Engineer: The target is a 4Fe-4S Mo/W bis-MGD-type domain-containing protein from Coriobacteriaceae, with this sequence: MADTQALQFHCTTCPSECLLDVVIEKDGDVTRVLSVHGNRCQRGAAFAEQETTCPMRILATTVPVTGGDQPLLPVRTKEAIPRALHMQAMELLRATQAVAPVRMGDVVVPDILDSGVDVVASLDIDCER

The starting design is a 63-residue minibinder: MESIDFDFGDQYGNMWSVKMERNDGSDEWTVTAEDPDGKIKTKTFSADEAPDPADAAYKVIMR

Predicted structure:
């Protein structure tokens, strides 16, 4: 079942800073742009499409390490996850602690926030001494 | 040129926007991180110094 939604935001791709009127259609997990109004160049239309789709980004941070030769372990999502989830993911990761030894690629948090994506270690950390 | 864009969350609740770039065939990454206030940190690493994007971002932002 498709939903149509009207949005407004400013294009940042050129000095004109056009105010864009964008109509999108959401059909389940799929978002597509139906129209863009207010742009003065093709770049405004491309900008609107990028901002209204589900932006995906890898999320990286550090977690504390117990018993390691370093106090913090850099971790990241193995693949990009929706940017809308990043703040919730950070709340969970701030409560997460790793235990040495850790190998790069070890799963630190499986299937974070039901995203289908694991959070993995980005560095080896050996035990202290 | 290779380029990787990602987000890094620091321990203070700031979300940094990070870009890693290198020329094709180069052994050297340039890592640029921007915080929500527009403050920018940048460093250049060889692949040996920062083998993974999260490690590189950590070294630019928190070290």
């Amino acid at each position: 079942m498709a939903d149509t939604q009207a949005l407004q935001f400013h294009c940042t791709t050129c000095p004109s800073e056009c105010l864009l009127d964008v109509v999108i259609e959401k059909d389940g997990d799929v978002t597509r742009v139906l129209s863009v109004h207010g742009n003065r160049c093709q770049r405004g239309a491309a900008f609107a499409e990028q901002e209204t789709t589900c932006p995906m980004r890898i999320l990286a941070t550090t977690v504390p390490v117990t018993g390691g030769d370093q106090p913090l372990l850099p971790v990241r999502t193995k693949e990009a996850i929706p940017r809308a989830l990043h703040m919730q993911a950070m709340e969970l990761l701030r409560a997460t602690q790793a235990v040495a030894p850790v190998r790069m690629g070890d799963v630190v948090v499986p299937d974070i926030l039901d995203s289908g994506v694991d959070v993995v270690a980005s560095l080896d950390i050996d035990c202290e001494r | 040129m290779e380029s990787i864009d990602f987000d890094f969350g620091d321990q203070y609740g700031n979300m940094w926007s990070v870009k890693m770039e290198r020329n094709d065939g180069s052994d050297e990454w340039t890592v640029t991180a921007e915080d929500p206030d527009g403050k920018i940190k940048t460093k250049t690493f060889s692949a040996d110094e920062a083998p993974d994007p999260a490690d590189a971002a950590y070294k630019v932002i928190m070290r």

Where does it sit?

Analyst: Its first strand pairs with the target backbone at Ile58 and Ala60, near target Arg83 and His86. Its helix and the preceding loop cover target Pro74, Arg76, Ser122 and Leu123. These structures and every effect on binding are computed, with no experiment behind them. Each variant is compared with the parent, the best design so far.

Engineer: What does p.Met1Arg do? The binder's Met1 has no stable target contact.

Analyst: It is computed to be neutral, so the parent stays. Arg1 doesn't engage the target either.

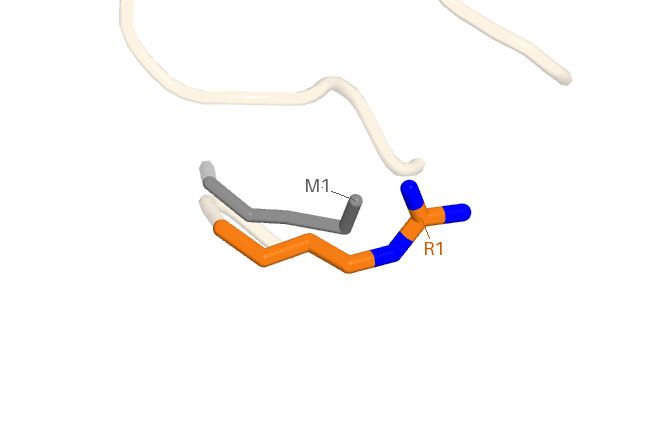
The p.Met1Arg change, with the old side chain gray and the new orange; target residues, blue elsewhere, are too distant to draw. Here and below, any dashes link polar atoms that lie close in one sampled model; a bond that most other predictions lack is treated as absent in the text.

Engineer: And p.Asp55Val, in the binder's helix? Asp55 rests against target Leu123.

Analyst: The modelled interface improves, and this variant becomes the parent. Val55 touches target Pro74 and Ser122 as well as Leu123. A small, branched hydrocarbon probably suits this largely nonpolar patch better than a carboxylate, which is costly to strip of water. Elsewhere, binder Asp52 replaces Pro51 against target Met104, and binder Asp7 loses its salt bridge to target Arg57.

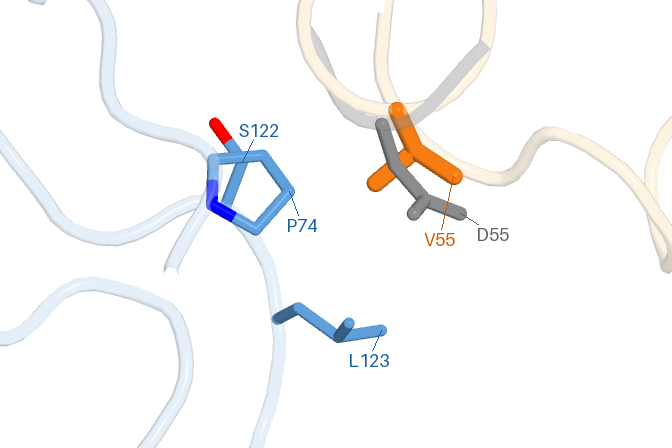
The p.Asp55Val change beside target Pro74, Ser122 and Leu123.

Engineer: What about p.Gln11Asn with p.Tyr12Asn? Neither loop residue consistently meets the target.

Analyst: The pair is predicted to be tolerated, without benefit, and isn't kept. Binder Asn11 only grazes target Thr62 and Leu72, while Asn12 finds no partner.

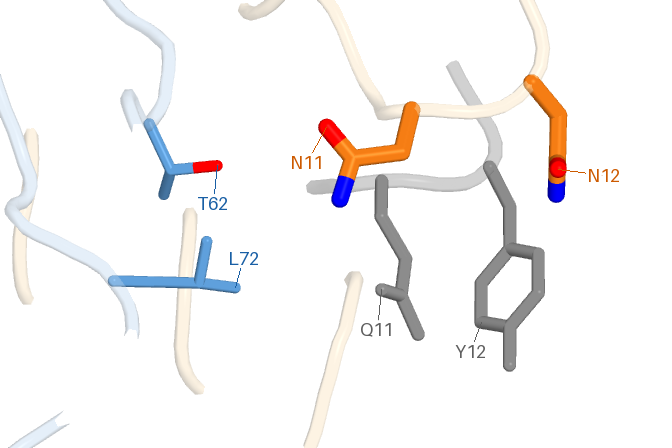
The p.Gln11Asn and p.Tyr12Asn changes, with target Thr62 and Leu72.

Engineer: Take p.Ser17Asp with p.Asp48Glu. Ser17, on the binder's second strand, brushes target Arg83; its loop residue Asp48 makes no lasting contact.

Analyst: The calculation has no real preference, so the parent stands. Asp17 forms a salt bridge with target Arg57, and Glu48 stays free. The new ion pair may only repay the cost of displacing water.

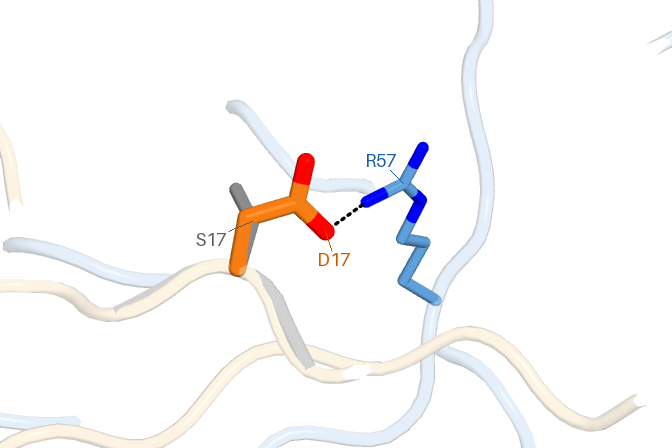
The p.Ser17Asp change near target Arg57, with the old binder overlaid on the new pose.

Engineer: How does p.Asp52Tyr fare? In the loop before the binder's helix, Asp52 makes a salt bridge to target Arg76, hydrogen-bonds to Ser122 and touches Met104.

Analyst: It is disfavored by the calculation and dropped. Tyr52 retains only the Met104 contact. Binder Ala54 also loses target Arg76, and binder Tyr58 loses target Pro74. The bulky, neutral ring apparently cannot replace the carboxylate's polar interactions.

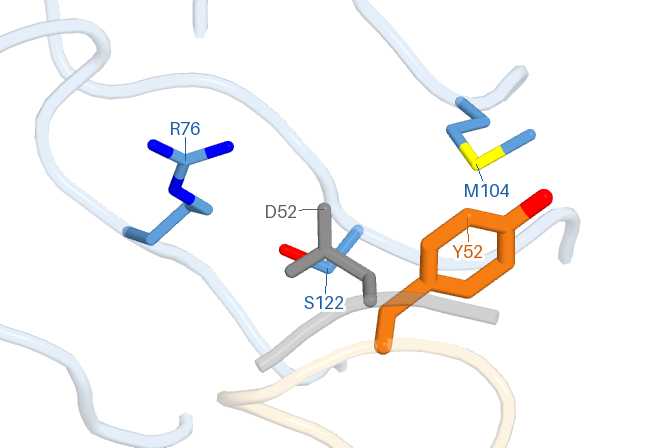
The p.Asp52Tyr change among target Arg76, Met104 and Ser122.

Engineer: And p.Asp7Ile, on the binder's first strand? Asp7 pairs its backbone with target Ile58 and Ala60, forms a salt bridge with Arg83 and hydrogen-bonds to His86.

Analyst: The modelled interface holds level, and the parent remains. Ile7 preserves the backbone pairing and lies against target Arg57, Leu59 and His86, while binder Met15 shifts from target Leu59 to Met90. Packing seems to compensate for the lost polar bonds.

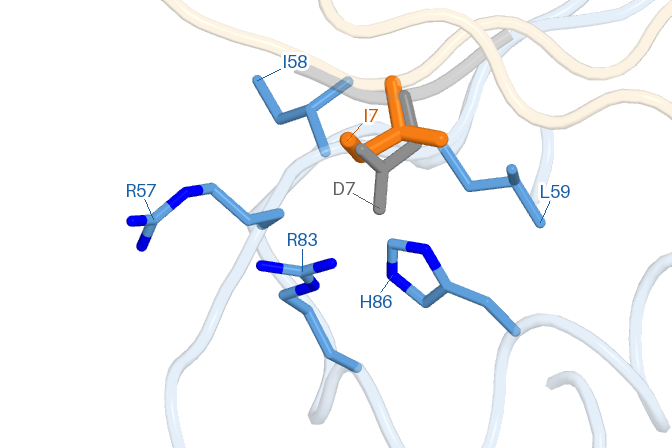
The p.Asp7Ile change with target Arg57, Ile58, Leu59, Arg83 and His86.

Engineer: Consider p.Met15Tyr with p.Ala54Trp. Met15, on the binder's second strand, contacts target Leu59 and His86; Ala54, in its helix, sits against target Pro74 and Arg76.

Analyst: Together they are predicted to be severely damaging, and are discarded. Tyr15 leaves Leu59, hydrogen-bonds to His86 and reaches target Met87 and Met90. Trp54 trades Pro74 for target Ile58, and binder Gln11 gains a backbone hydrogen bond to target Arg94. The larger rings may push the binder out of its fit, though neither can be blamed alone.

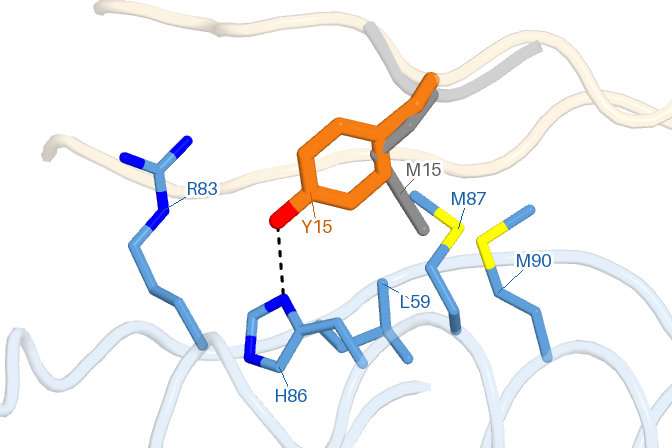
The p.Met15Tyr change with target Leu59, Arg83, His86, Met87 and Met90.

Engineer: What of p.Asn14Thr with p.Pro53Glu? The binder's strand residue Asn14 has no regular target partner, and Pro53, in its helix, skims target Arg76.

Analyst: They are computed to make little difference and aren't adopted. Thr14 stays unengaged. Glu53 takes over the Arg76 salt bridge from binder Asp52, which also loses target Met104, and binder Ala54 moves from Arg76 to target Val75. This looks like one acid substituting for another.

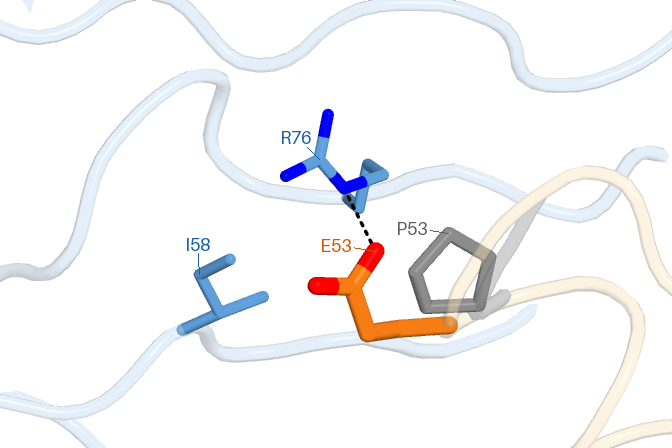
The p.Pro53Glu change beside target Ile58 and Arg76.

Engineer: And p.Met1Gly with p.Ala47Lys? Both are binder loop positions without stable target contacts.

Analyst: This variant is computed to be favorable and becomes the parent, carrying both changes alongside Val55. Neither Gly1 nor Lys47 engages the target, so the contacts don't explain the gain, and the credit can't be divided.

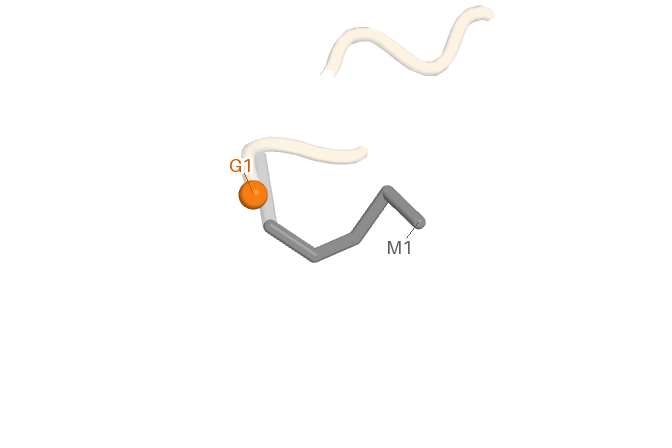
The p.Met1Gly change, with no target residue near enough to draw.

Engineer: Does p.Ser26Ala matter? Ser26 is another binder loop residue with no persistent contact.

Analyst: The modelled interface is essentially unchanged, so serine stays. Ala26 likewise has no hold on the target.

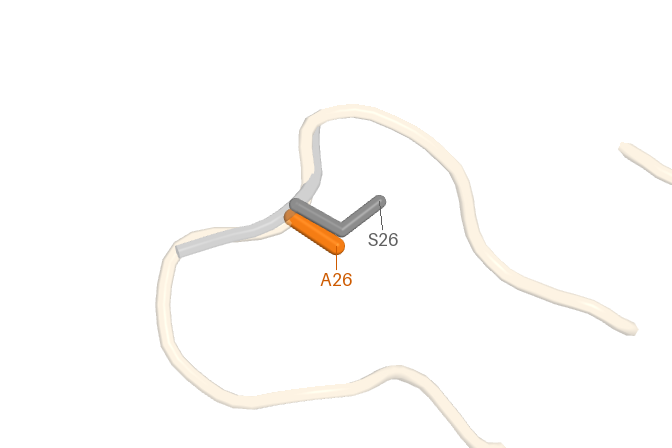
The p.Ser26Ala change, with the old binder overlaid on the new pose and no target residue in range.

Engineer: How about p.Gln11His? The parent's Gln11, in the loop between its first two strands, has no settled target partner.

Analyst: It is neither favored nor disfavored by the calculation, and isn't retained. His11 hydrogen-bonds to target Thr62 and leans on target Leu72, which binder Tyr58 now also touches. These possibly peripheral contacts seem to add little.

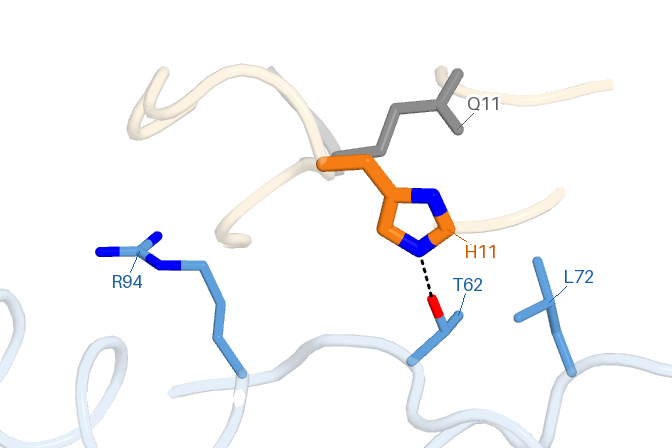
The p.Gln11His change with target Thr62, Leu72 and Arg94.

Engineer: What does p.Asp7Glu do? Binder Asp7 still has its backbone pairing and its bonds to target Arg83 and His86.

Analyst: The longer acid is predicted to be tolerated, with no gain, so aspartate remains. Glu7 keeps the backbone pairing and the His86 hydrogen bond, but touches Arg83 without a salt bridge. Taken with the isoleucine variant, this suggests that the bridge is dispensable.

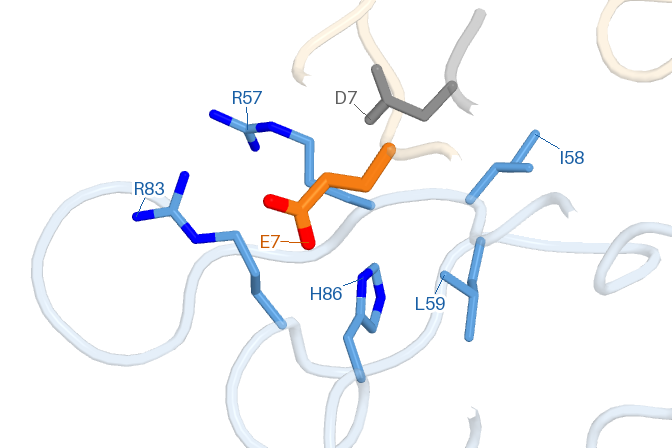
The p.Asp7Glu change with target Arg57, Ile58, Leu59, Arg83 and His86.

Engineer: And p.Asp10Lys with p.Asp52Leu? Asp10, on the binder's first strand, has no stable contact, while its Asp52 engages target Arg76, Met104 and Ser122.

Analyst: The pair is computed to be highly unfavorable and is rejected. The binder can't be placed reliably, so there are no new contacts to describe. Losing the acid at position 52 plausibly contributes, but this variant can't separate the changes.

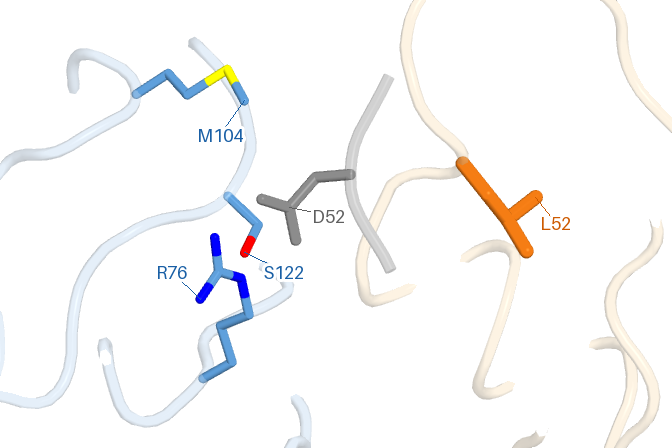
The p.Asp52Leu change, with the variant overlaid on the parent's pose beside target Arg76, Met104 and Ser122.

Engineer: What happens with p.Phe8Arg? Phe8, on the binder's first strand, lies over target Ala60 and Thr61.

Analyst: The modelled interface deteriorates, so phenylalanine stays. Arg8 keeps Ala60 but loses Thr61, although binder Pro53 and Ala54 gain contacts with target Arg76 and Val75, respectively. A flexible, charged chain probably covers this surface less well than a flat ring.

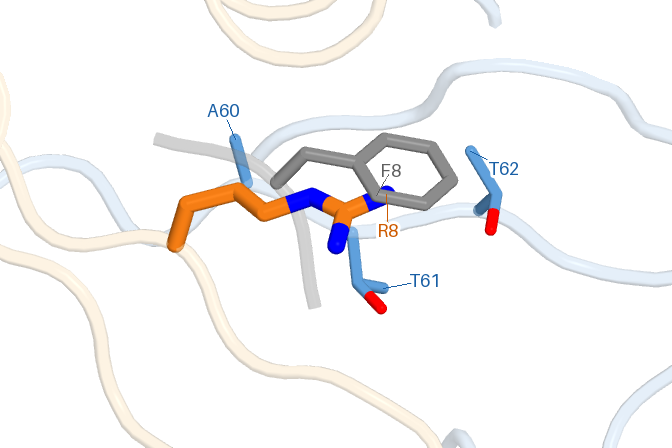
The p.Phe8Arg change beside target Ala60, Thr61 and Thr62.

Engineer: Take p.Tyr12Leu with p.Asp52Leu. In the binder's loops, Tyr12 has no lasting contact, while Asp52 bonds to target Arg76 and Ser122 and touches Met104.

Analyst: That combination is predicted to be damaging and isn't kept. Leu12 remains free. Leu52 touches Met104 and Ser122 but makes neither polar bond, and binder Ala54 loses Arg76. Given the Tyr52 result, the missing carboxylate is the likelier cause, though it isn't isolated here.

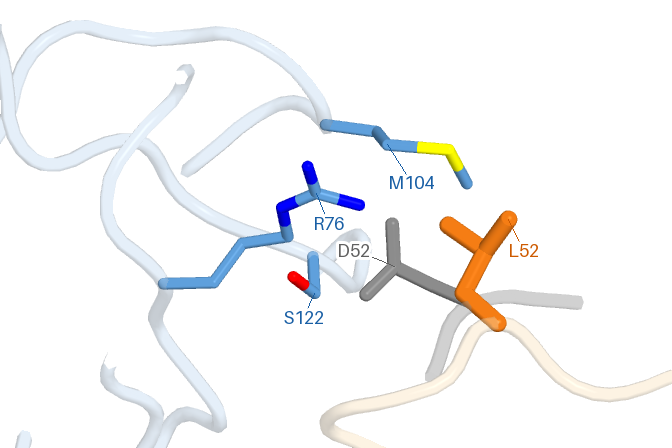
The p.Asp52Leu change among target Arg76, Met104 and Ser122.

Engineer: What about p.Phe8Met with p.Asp10Leu? Binder Phe8 covers target Ala60 and Thr61; binder Asp10 has no regular partner.

Analyst: They are strongly disfavored by the calculation, and the parent stands. Met8 touches the same residues, binder Leu10 and Gln11 gain backbone hydrogen bonds to target Arg94, and Gln11 bonds to the backbone of target Thr62. Those contacts don't account for the drop. The lost ring may matter, as may Asp10: both variants replacing it fare very poorly, but each carries another change.

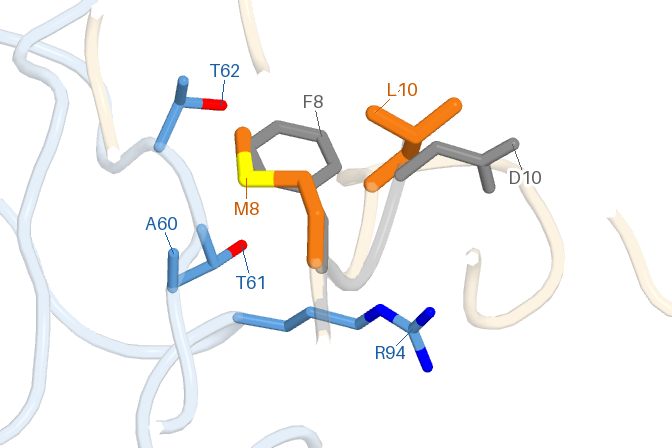
The p.Phe8Met and p.Asp10Leu changes with target Ala60, Thr61, Thr62 and Arg94.

Engineer: And p.Tyr12Asn alone? Binder Tyr12 still doesn't consistently reach the target.

Analyst: It is computed to be neutral and is left out. Asn12 makes no stable contact either, suggesting that this loop doesn't need the ring.

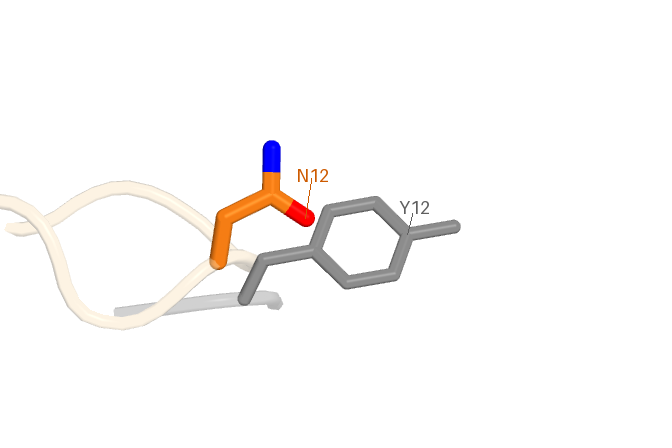
The p.Tyr12Asn change, with no target residue close enough to show.

Engineer: Which design is best overall?

Analyst: The one carrying p.Met1Gly, p.Ala47Lys and p.Asp55Val. Its interface is confidently modelled and is computed to be far more favorable than the starting one. Its sequence is: GESIDFDFGDQYGNMWSVKMERNDGSDEWTVTAEDPDGKIKTKTFSKDEAPDPAVAAYKVIMR

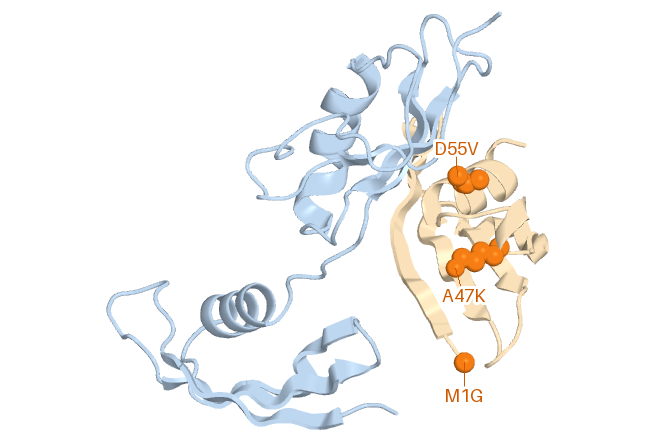
The whole final complex, with the target pale blue, the binder pale orange and side chains that differ from the start as orange spheres.

Engineer: So what does this target want from a binder?

Analyst: The predictions favor a binder strand, Phe6 to Gly9, paired with the target backbone at Ile58 and Ala60. Binder position 7 accepts aspartate, glutamate or isoleucine, while position 8 does best with phenylalanine among the residues tried. They also favor an acid facing target Arg76, supplied by binder Asp52, and a compact nonpolar residue, valine, at binder position 55 against target Pro74 and Leu123. Binder Met15, Ala54 and Tyr58 complete the packing. Gly1 and Lys47 are favored as a pair, for reasons the contacts don't reveal.

The calculations argue against tyrosine, and probably leucine, at binder position 52, arginine at 8, methionine at 8 combined with leucine at 10, and large rings at 15 and 54 together. Extra polar contacts from binder positions 11 and 17 bring no predicted advantage.